A nanobody against a bacterial Dabb family protein

The nanobody described here covered a mostly helical patch on a bacterial Dabb family protein. The patch mixed nonpolar valine, proline, leucine and isoleucine side chains with polar and charged ones, including a lysine toward each end. All structures and effects on binding were computed, and none was tested by experiment.

Target sequence: MFTHVVLFWLKPGTPESARLALESDCTNLLGQIPGLKLISVGRPAMTPRDVVDNSYDIGLCTAFESSEGHDVYQKHPLHLDFISRNKAHWDRVRVVDFK

Starting nanobody: QWQLVESGGGLVQAGGSLRLSCTASGFPVGEESMGWYRQTAGNEREWVAIIDEDGIIFYADSVKGRFTISRDNAKNTVYLQMNSLKPEDTAVYYCAAVELGPEFKIHWGQGTPVTVSS

Here is the predicted structure of the unmutated complex.
Amino acid sequence: MFTHVVLFWLKPGTPESARLALESDCTNLLGQIPGLKLISVGRPAMTPRDVVDNSYDIGLCTAFESSEGHDVYQKHPLHLDFISRNKAHWDRVRVVDFK
Amino acid sequence: QWQLVESGGGLVQAGGSLRLSCTASGFPVGEESMGWYRQTAGNEREWVAIIDEDGIIFYADSVKGRFTISRDNAKNTVYLQMNSLKPEDTAVYYCAAVELGPEFKIHWGQGTPVTVSS
Repeated sequence: MFTHVVLFWLKPGTPESARLALESDCTNLLGQIPGLKLISVGRPAMTPRDVVDNSYDIGLCTAFESSEGHDVYQKHPLHLDFISRNKAHWDRVRVVDFK
Repeated sequence: QWQLVESGGGLVQAGGSLRLSCTASGFPVGEESMGWYRQTAGNEREWVAIIDEDGIIFYADSVKGRFTISRDNAKNTVYLQMNSLKPEDTAVYYCAAVELGPEFKIHWGQGTPVTVSS
């Protein structure tokens, strides 16, 4: 199992409509890509522990059978469309991949 | 400076064929993800076919079996062979090149109109 986690920090002043569109695009564009075992998108859950990082705006978790599935996902036209539609709002992106 | 020039669009009857060409300058087509998008009036551009630097090809479901993407690295050119054309394929077709890197960017050609008459 290859797990791909992305945290997005959005630019100051990004409207709620753009935040909702980012979440919707994860489900409706990225969620259509073949080979996904899991996709989950959401906002900080605000778990009350000091070690929890609540500083990001949107979290995305995807999982694949292997790294080859992740490579196809990264190059898929729907993933390219997702980036093209949303990148203007991103201030910082953090990626964590594990297997 | 990355530039893309499309050609080969035009008017064709349903069931006919067209071949679109996209000649690139400023970069080798074999080193990037290249493809074709199309746009109808009032709608967003939609992807049609993409070929990556490793030769892996993606087709939209609406064109699978009818369209073929290919490239000629010596001519720095990407092609879209469109067969069994339908009126629904009527659109402006855009060549695209994906520049991966710190600043992700899609470079667009000017577009070449395709009209499929019934």

Residues are numbered sequentially along each chain, not by an antibody scheme. In the starting model, the binder's CDR2 met target Val72, Lys75, His76 and Pro77, while CDR3 lay against Leu80, Ile83, Ser84 and Lys87. Framework residues also reached the patch. Each round applied one or more swaps to the parent, meaning the best design up to that point.

Round 1 swapped the binder's Ser33 to Ile in CDR1 and Glu99 to Gln in CDR3. Neither old residue had a steady contact with the target. The prediction was that the pair strengthened binding, and both swaps were kept. Ile33 rested against target Lys75, whereas Gln99 still had no steady partner. Binder Tyr37 lost its hydrogen bond to target Asp81, and binder Trp47 left His76. Covering the nonpolar stem of the lysine may have helped, but so may removing a charge at position 99.

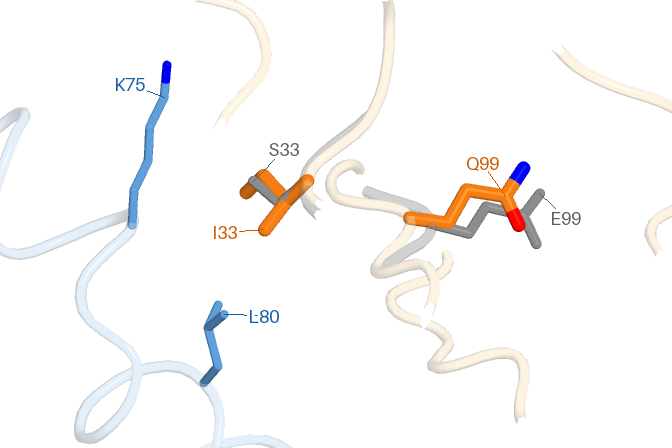
Ser33 to Ile and Glu99 to Gln near target Lys75 and Leu80, with old side chains in gray, new ones in orange and target residues in blue. The close-ups each come from a single predicted structure, whose polar contacts are dashed; a bond that most other predictions lack is treated as absent in the text.

Round 2 swapped Ile106 to Gln in CDR3, where the isoleucine had only grazed target Ser84. Given this swap, binding was expected to improve, and the variant became the parent. Gln106 formed a hydrogen bond with Ser84, probably suiting the serine hydroxyl better than a hydrocarbon had. Elsewhere, binder Trp47 returned to target His76, and binder Leu100 settled against Leu80.

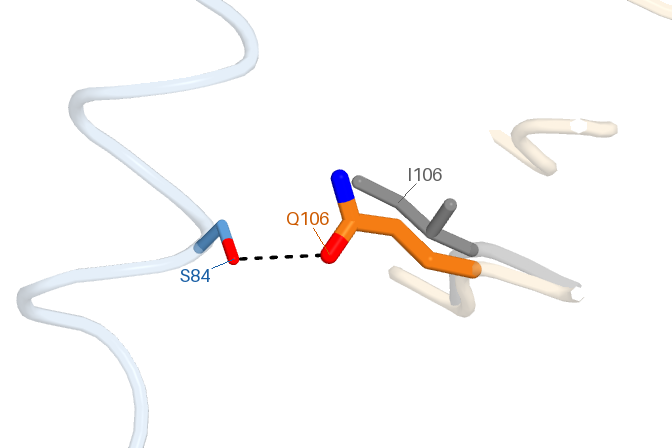
Ile106 to Gln beside target Ser84.

Round 3 combined Phe104 to Leu with Gln106 to Asn, both in CDR3. The ring had lain across target Leu80, Ile83, Ser84 and Lys87, and the glutamine had hydrogen-bonded to Ser84. Owing to these swaps, the predicted complex weakened greatly, and the parent stayed. The variant could not be placed reliably on the target, so its contacts were unknown. Either smaller side chain might have fallen short of its partners.

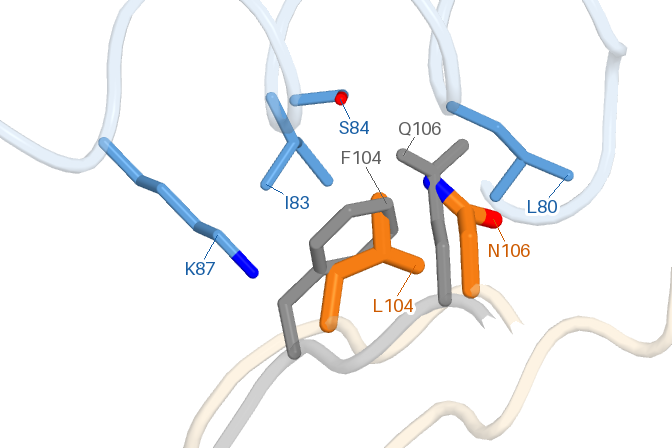
Phe104 to Leu and Gln106 to Asn, with target Leu80, Ile83, Ser84 and Lys87.

Round 4 made Phe104 to Leu alone, removing the same ring from target Leu80, Ile83, Ser84 and Lys87. This yielded a binder predicted to grip far less firmly than the parent, and it was dropped. Again no dependable binding mode emerged, so this swap was enough to cause a large loss. Leucine is also hydrophobic, which suggested that the site needed the reach and broad face of the ring.

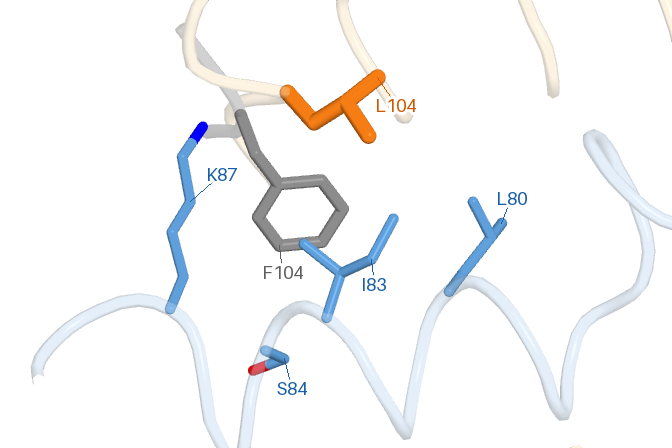
Phe104 to Leu, with target Leu80, Ile83, Ser84 and Lys87.

Round 5 swapped Ile50 to Phe in CDR2, along with Gln106 to Phe. Ile50 had touched target Pro77, and Gln106 had hydrogen-bonded to Ser84. The estimate was that binding weakened sharply, so neither was kept. Phe50 reached target Pro77 and Leu80, and Phe106 covered Leu80, Ile83 and Ser84. Among other shifts, binder Glu103 gained a salt bridge to target Lys87, while binder Phe58 left Val72 and binder Asp52 stopped leaning on Lys75. The added bulk may have disturbed the fit, and the new contacts apparently did not repay the lost hydrogen bond.

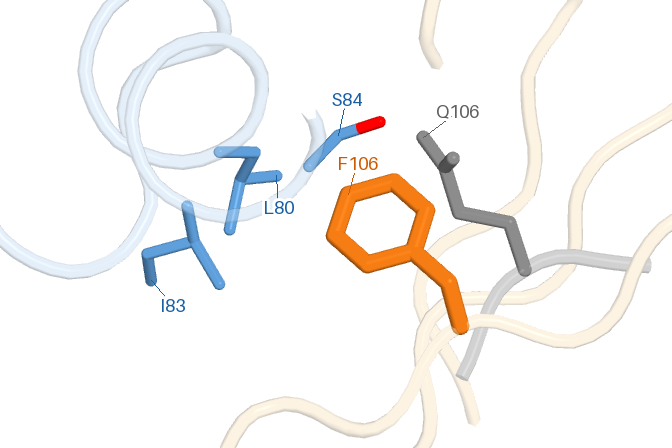
Gln106 to Phe, with target Leu80, Ile83 and Ser84.

Round 6 swapped Phe58 to Glu in CDR2, where the ring had spanned target Val72, Lys75, His76 and Pro77. Given the glutamate, the expected binding was much diminished, and the parent was retained. Glu58 touched His76 and Pro77 but lost Val72 and Lys75. It formed no salt bridge with the lysine, so the swap probably exchanged useful nonpolar surface for a poorly compensated charge.

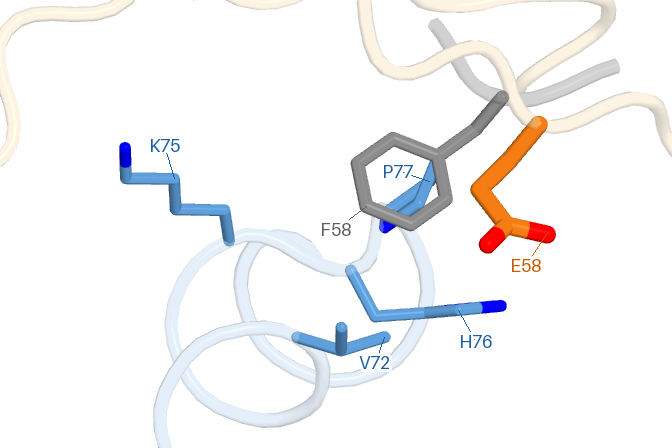
Phe58 to Glu, with target Val72, Lys75, His76 and Pro77.

Round 7 swapped Asp52 to Thr in CDR2. The aspartate had both pressed against target Lys75 and formed a salt bridge with it. With this swap the modeled complex strengthened, and Thr52 was carried forward. The threonine stayed against the lysine without the salt bridge. Binder Glu53 and Asp54 already paired with that charge, so another acid may have added more crowding of negative charge than attraction.

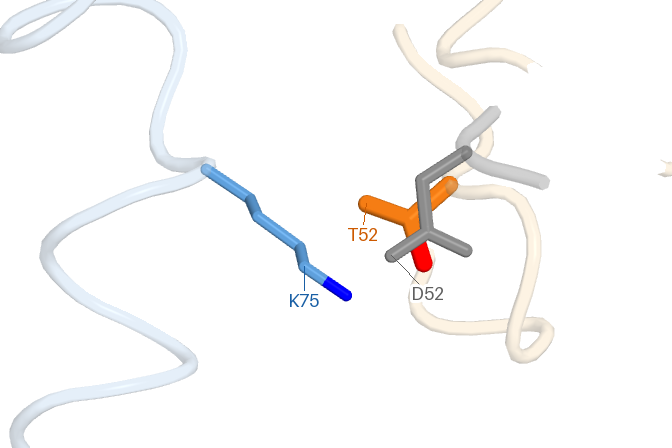
Asp52 to Thr beside target Lys75.

Round 8 swapped Phe58 to Asn, replacing the ring that covered target Val72, Lys75, His76 and Pro77. The resulting binder was predicted to hold the target less firmly than the parent and was set aside. Asn58 kept only Pro77. Since a neutral residue also fell short, lost coverage seemed to matter here apart from any effect of charge.

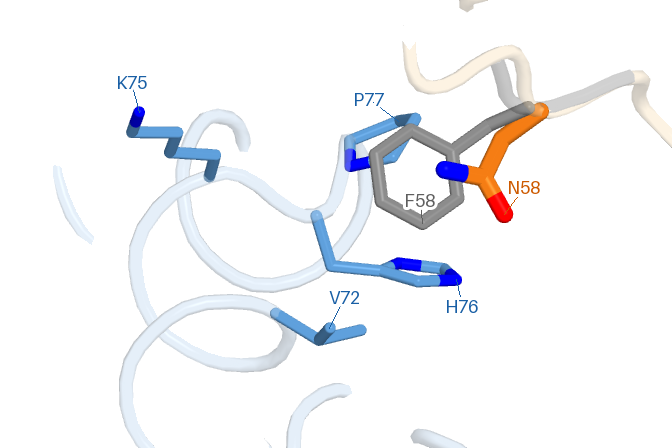
Phe58 to Asn, with target Val72, Lys75, His76 and Pro77.

Round 9 swapped Leu100 to Asn in CDR3. In the parent, this leucine sat against target Lys75 and Leu80. The prediction was that the swap weakened binding, and Leu100 stayed. Asn100 only brushed Lys75, and binder Phe104 lost its hold on target Ser84 and Lys87. The leucine therefore appeared both to cover nonpolar surface and to help position the rest of the loop.

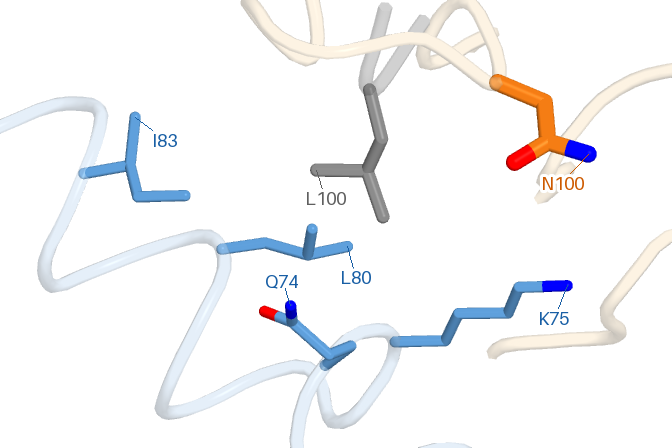
Leu100 to Asn, with target Gln74, Lys75, Leu80 and Ile83.

Round 10 swapped Thr52 to Ser, taking a methyl group from a residue that lay against target Lys75. Given this change, binding was expected to be about the same, and the parent kept its threonine. Ser52 made only marginal contact with the lysine. Close packing from this position thus seemed to count for little, consistent with the gain in round 7 having come from removing the acid.

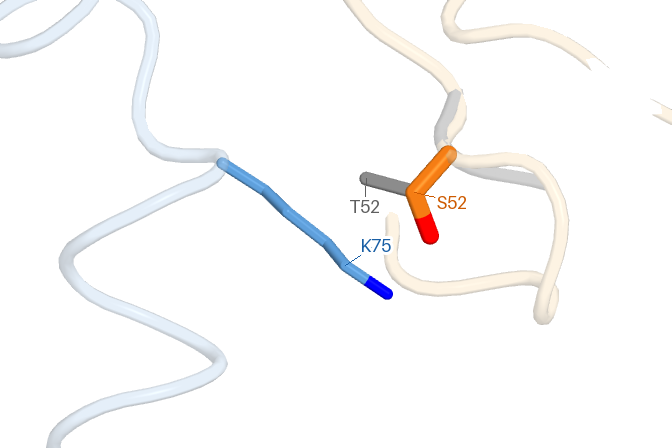
Thr52 to Ser beside target Lys75.

Round 11 swapped Glu53 to Asp in CDR2, shortening a side chain that formed a salt bridge with target Lys75. The modeled complex remained about as strong as before, and the parent was unchanged. Asp53 made the same salt bridge. The long, flexible lysine could presumably meet an acid of either length.

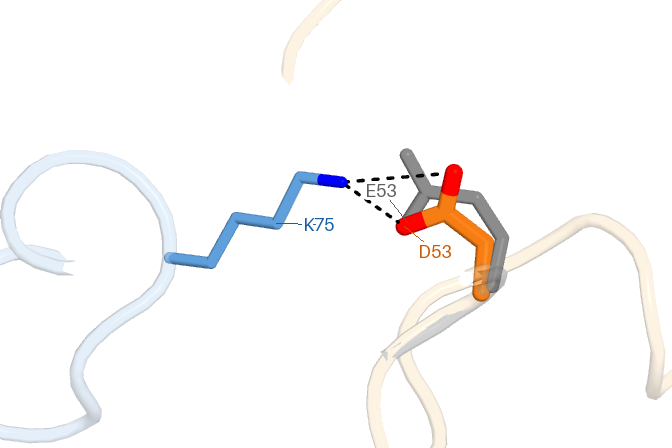
Glu53 to Asp beside target Lys75.

Round 12 paired Val98 to Trp with Phe104 to Tyr in CDR3. The valine had touched target Leu80, and the phenylalanine Leu80, Ile83, Ser84 and Lys87. The pair yielded a binder with a weaker predicted grip than the parent, and it was not kept. Trp98 met Leu80 and Ser84, while Tyr104 retained only Leu80 and Ile83. Binder Glu103 gained a backbone hydrogen bond to target Lys87, but binder Leu100 came away from Lys75 and Leu80. The larger residues may have crowded the loop, though their effects were not separated.

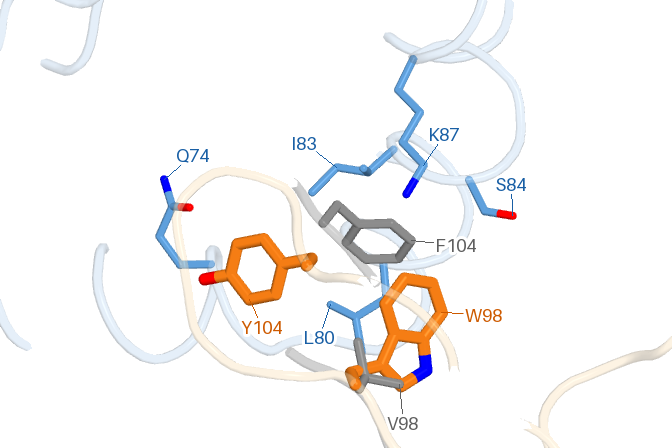
Val98 to Trp and Phe104 to Tyr, with target Gln74, Leu80, Ile83, Ser84 and Lys87.

Round 13 swapped Ile56 to Met in CDR2, together with Val98 to Tyr. Ile56 had scarcely reached target Val72, and Val98 had rested on Leu80. The estimate was that binding weakened, so the parent stayed. Met56 lay against Val72 and Lys75, and Tyr98 against Leu80. Binder Ile33 also reached Leu80, and binder Tyr37 touched and hydrogen-bonded to target Asp81. However, binder Leu100 again lost Lys75 and Leu80. Both variants with a large ring at position 98 shared that loss, hinting that bulk there displaced the leucine.

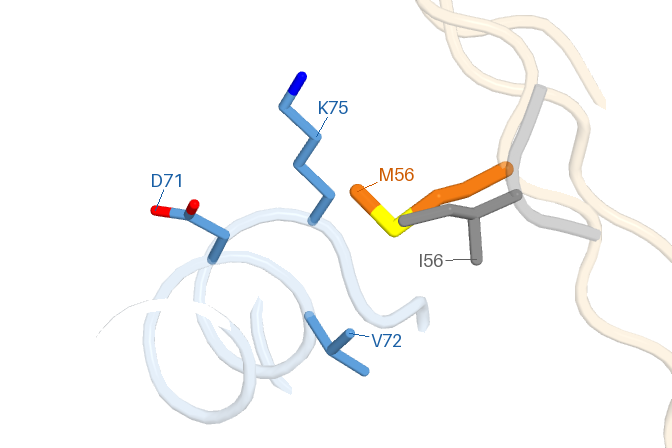
Ile56 to Met, with target Asp71, Val72 and Lys75.

Round 14 combined Glu53 to Gln with Gln106 to Pro. The old residues had supplied a salt bridge to target Lys75 and a hydrogen bond to Ser84, respectively. Given both swaps, the expected binding was greatly diminished, and they were discarded. The modeled placement was too uncertain to show contacts. Glutamine cannot form a salt bridge, and proline has no hydrogen bond donor and constrains the backbone, so either could have contributed.

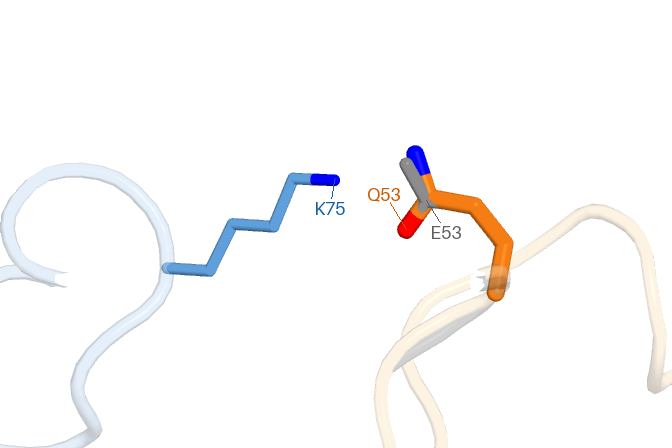
Glu53 to Gln near target Lys75, with the variant laid onto the parent's pose.

Round 15 swapped Ile33 to Trp and Glu53 to Tyr. Both old residues had engaged target Lys75, the isoleucine by packing and the glutamate by charge. Owing to the pair, the computed complex weakened severely, and the parent was retained. No trustworthy arrangement on the target was found. Large rings may not have fitted around the lysine, and an acid was lost as well, but neither swap could be singled out.

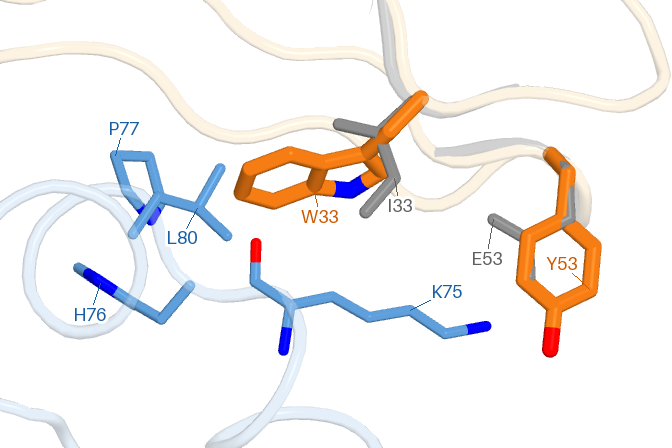
Ile33 to Trp and Glu53 to Tyr laid onto the parent's pose, with target Lys75, His76, Pro77 and Leu80.

Round 16 swapped Phe58 to Ser, at the position that bridged target Val72, Lys75, His76 and Pro77. This gave a binder expected to grip less firmly than the parent, and it was dropped. Ser58 touched only Pro77, as asparagine had. Every smaller, polar replacement tried here lost Val72 and Lys75, which pointed to a need for a broad nonpolar side chain.

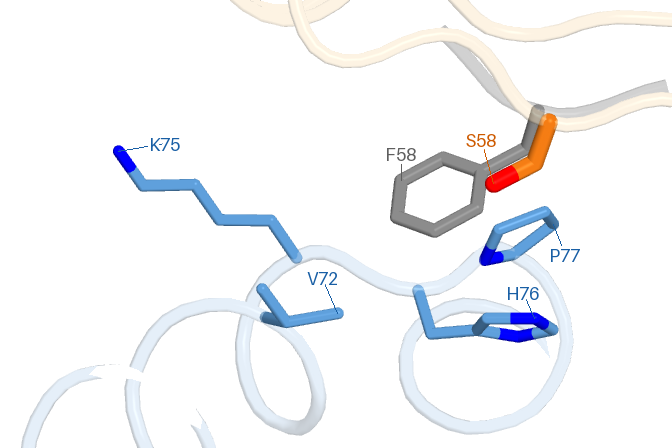
Phe58 to Ser, with target Val72, Lys75, His76 and Pro77.

Round 17 swapped Leu100 to Asp, where the leucine had contacted target Lys75 and Leu80. The prediction was that binding weakened by a wide margin, and the parent stayed. Asp100 formed a salt bridge with Lys75 but gave up Leu80, and binder Phe104 slipped from target Ser84 and Lys87, as it had with Asn100. Another acid near an already paired lysine was probably a poor substitute for nonpolar packing.

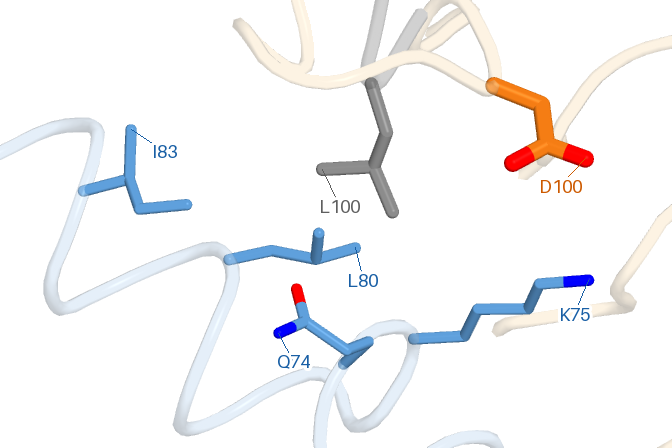
Leu100 to Asp, with target Gln74, Lys75, Leu80 and Ile83.

The best design overall was the one made in round 7, which carried Ser33 to Ile, Asp52 to Thr, Glu99 to Gln and Ile106 to Gln. It was predicted to bind far better than the start, and its interface was modeled with confidence.

Final nanobody: QWQLVESGGGLVQAGGSLRLSCTASGFPVGEEIMGWYRQTAGNEREWVAIITEDGIIFYADSVKGRFTISRDNAKNTVYLQMNSLKPEDTAVYYCAAVQLGPEFKQHWGQGTPVTVSS

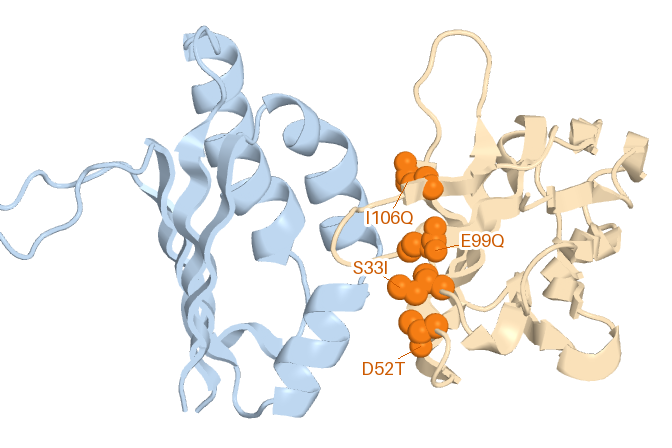
The whole final complex, with the target in pale blue, the binder in pale orange and the side chains that differ from the start as orange spheres.

Against this target, the predictions favored a binder anchored by nonpolar side chains: Phe58 over target Val72, Lys75, His76 and Pro77, Phe104 over target Leu80, Ile83, Ser84 and Lys87, and Leu100 against target Lys75 and Leu80. Around target Lys75, they favored a small neutral residue at binder position 52 and accepted either acid at 53, alongside Ile33 and Asp54. Opposite target Ser84, they preferred a hydrogen-bonding glutamine to isoleucine at binder position 106. The binder's Trp47 and Ile50 on target Pro77, its Val98 on Leu80 and its Glu44 paired with Arg85 completed the interface, though none was varied alone.

The predictions argued against shrinking either phenylalanine, making Leu100 polar, or gathering more acids around target Lys75. Variants with large rings at binder positions 33, 50, 53, 98 or 106, or proline at 106, also fared poorly, although those swaps were only tried in pairs. New contacts generally did not pay when they came at the expense of the nonpolar anchors.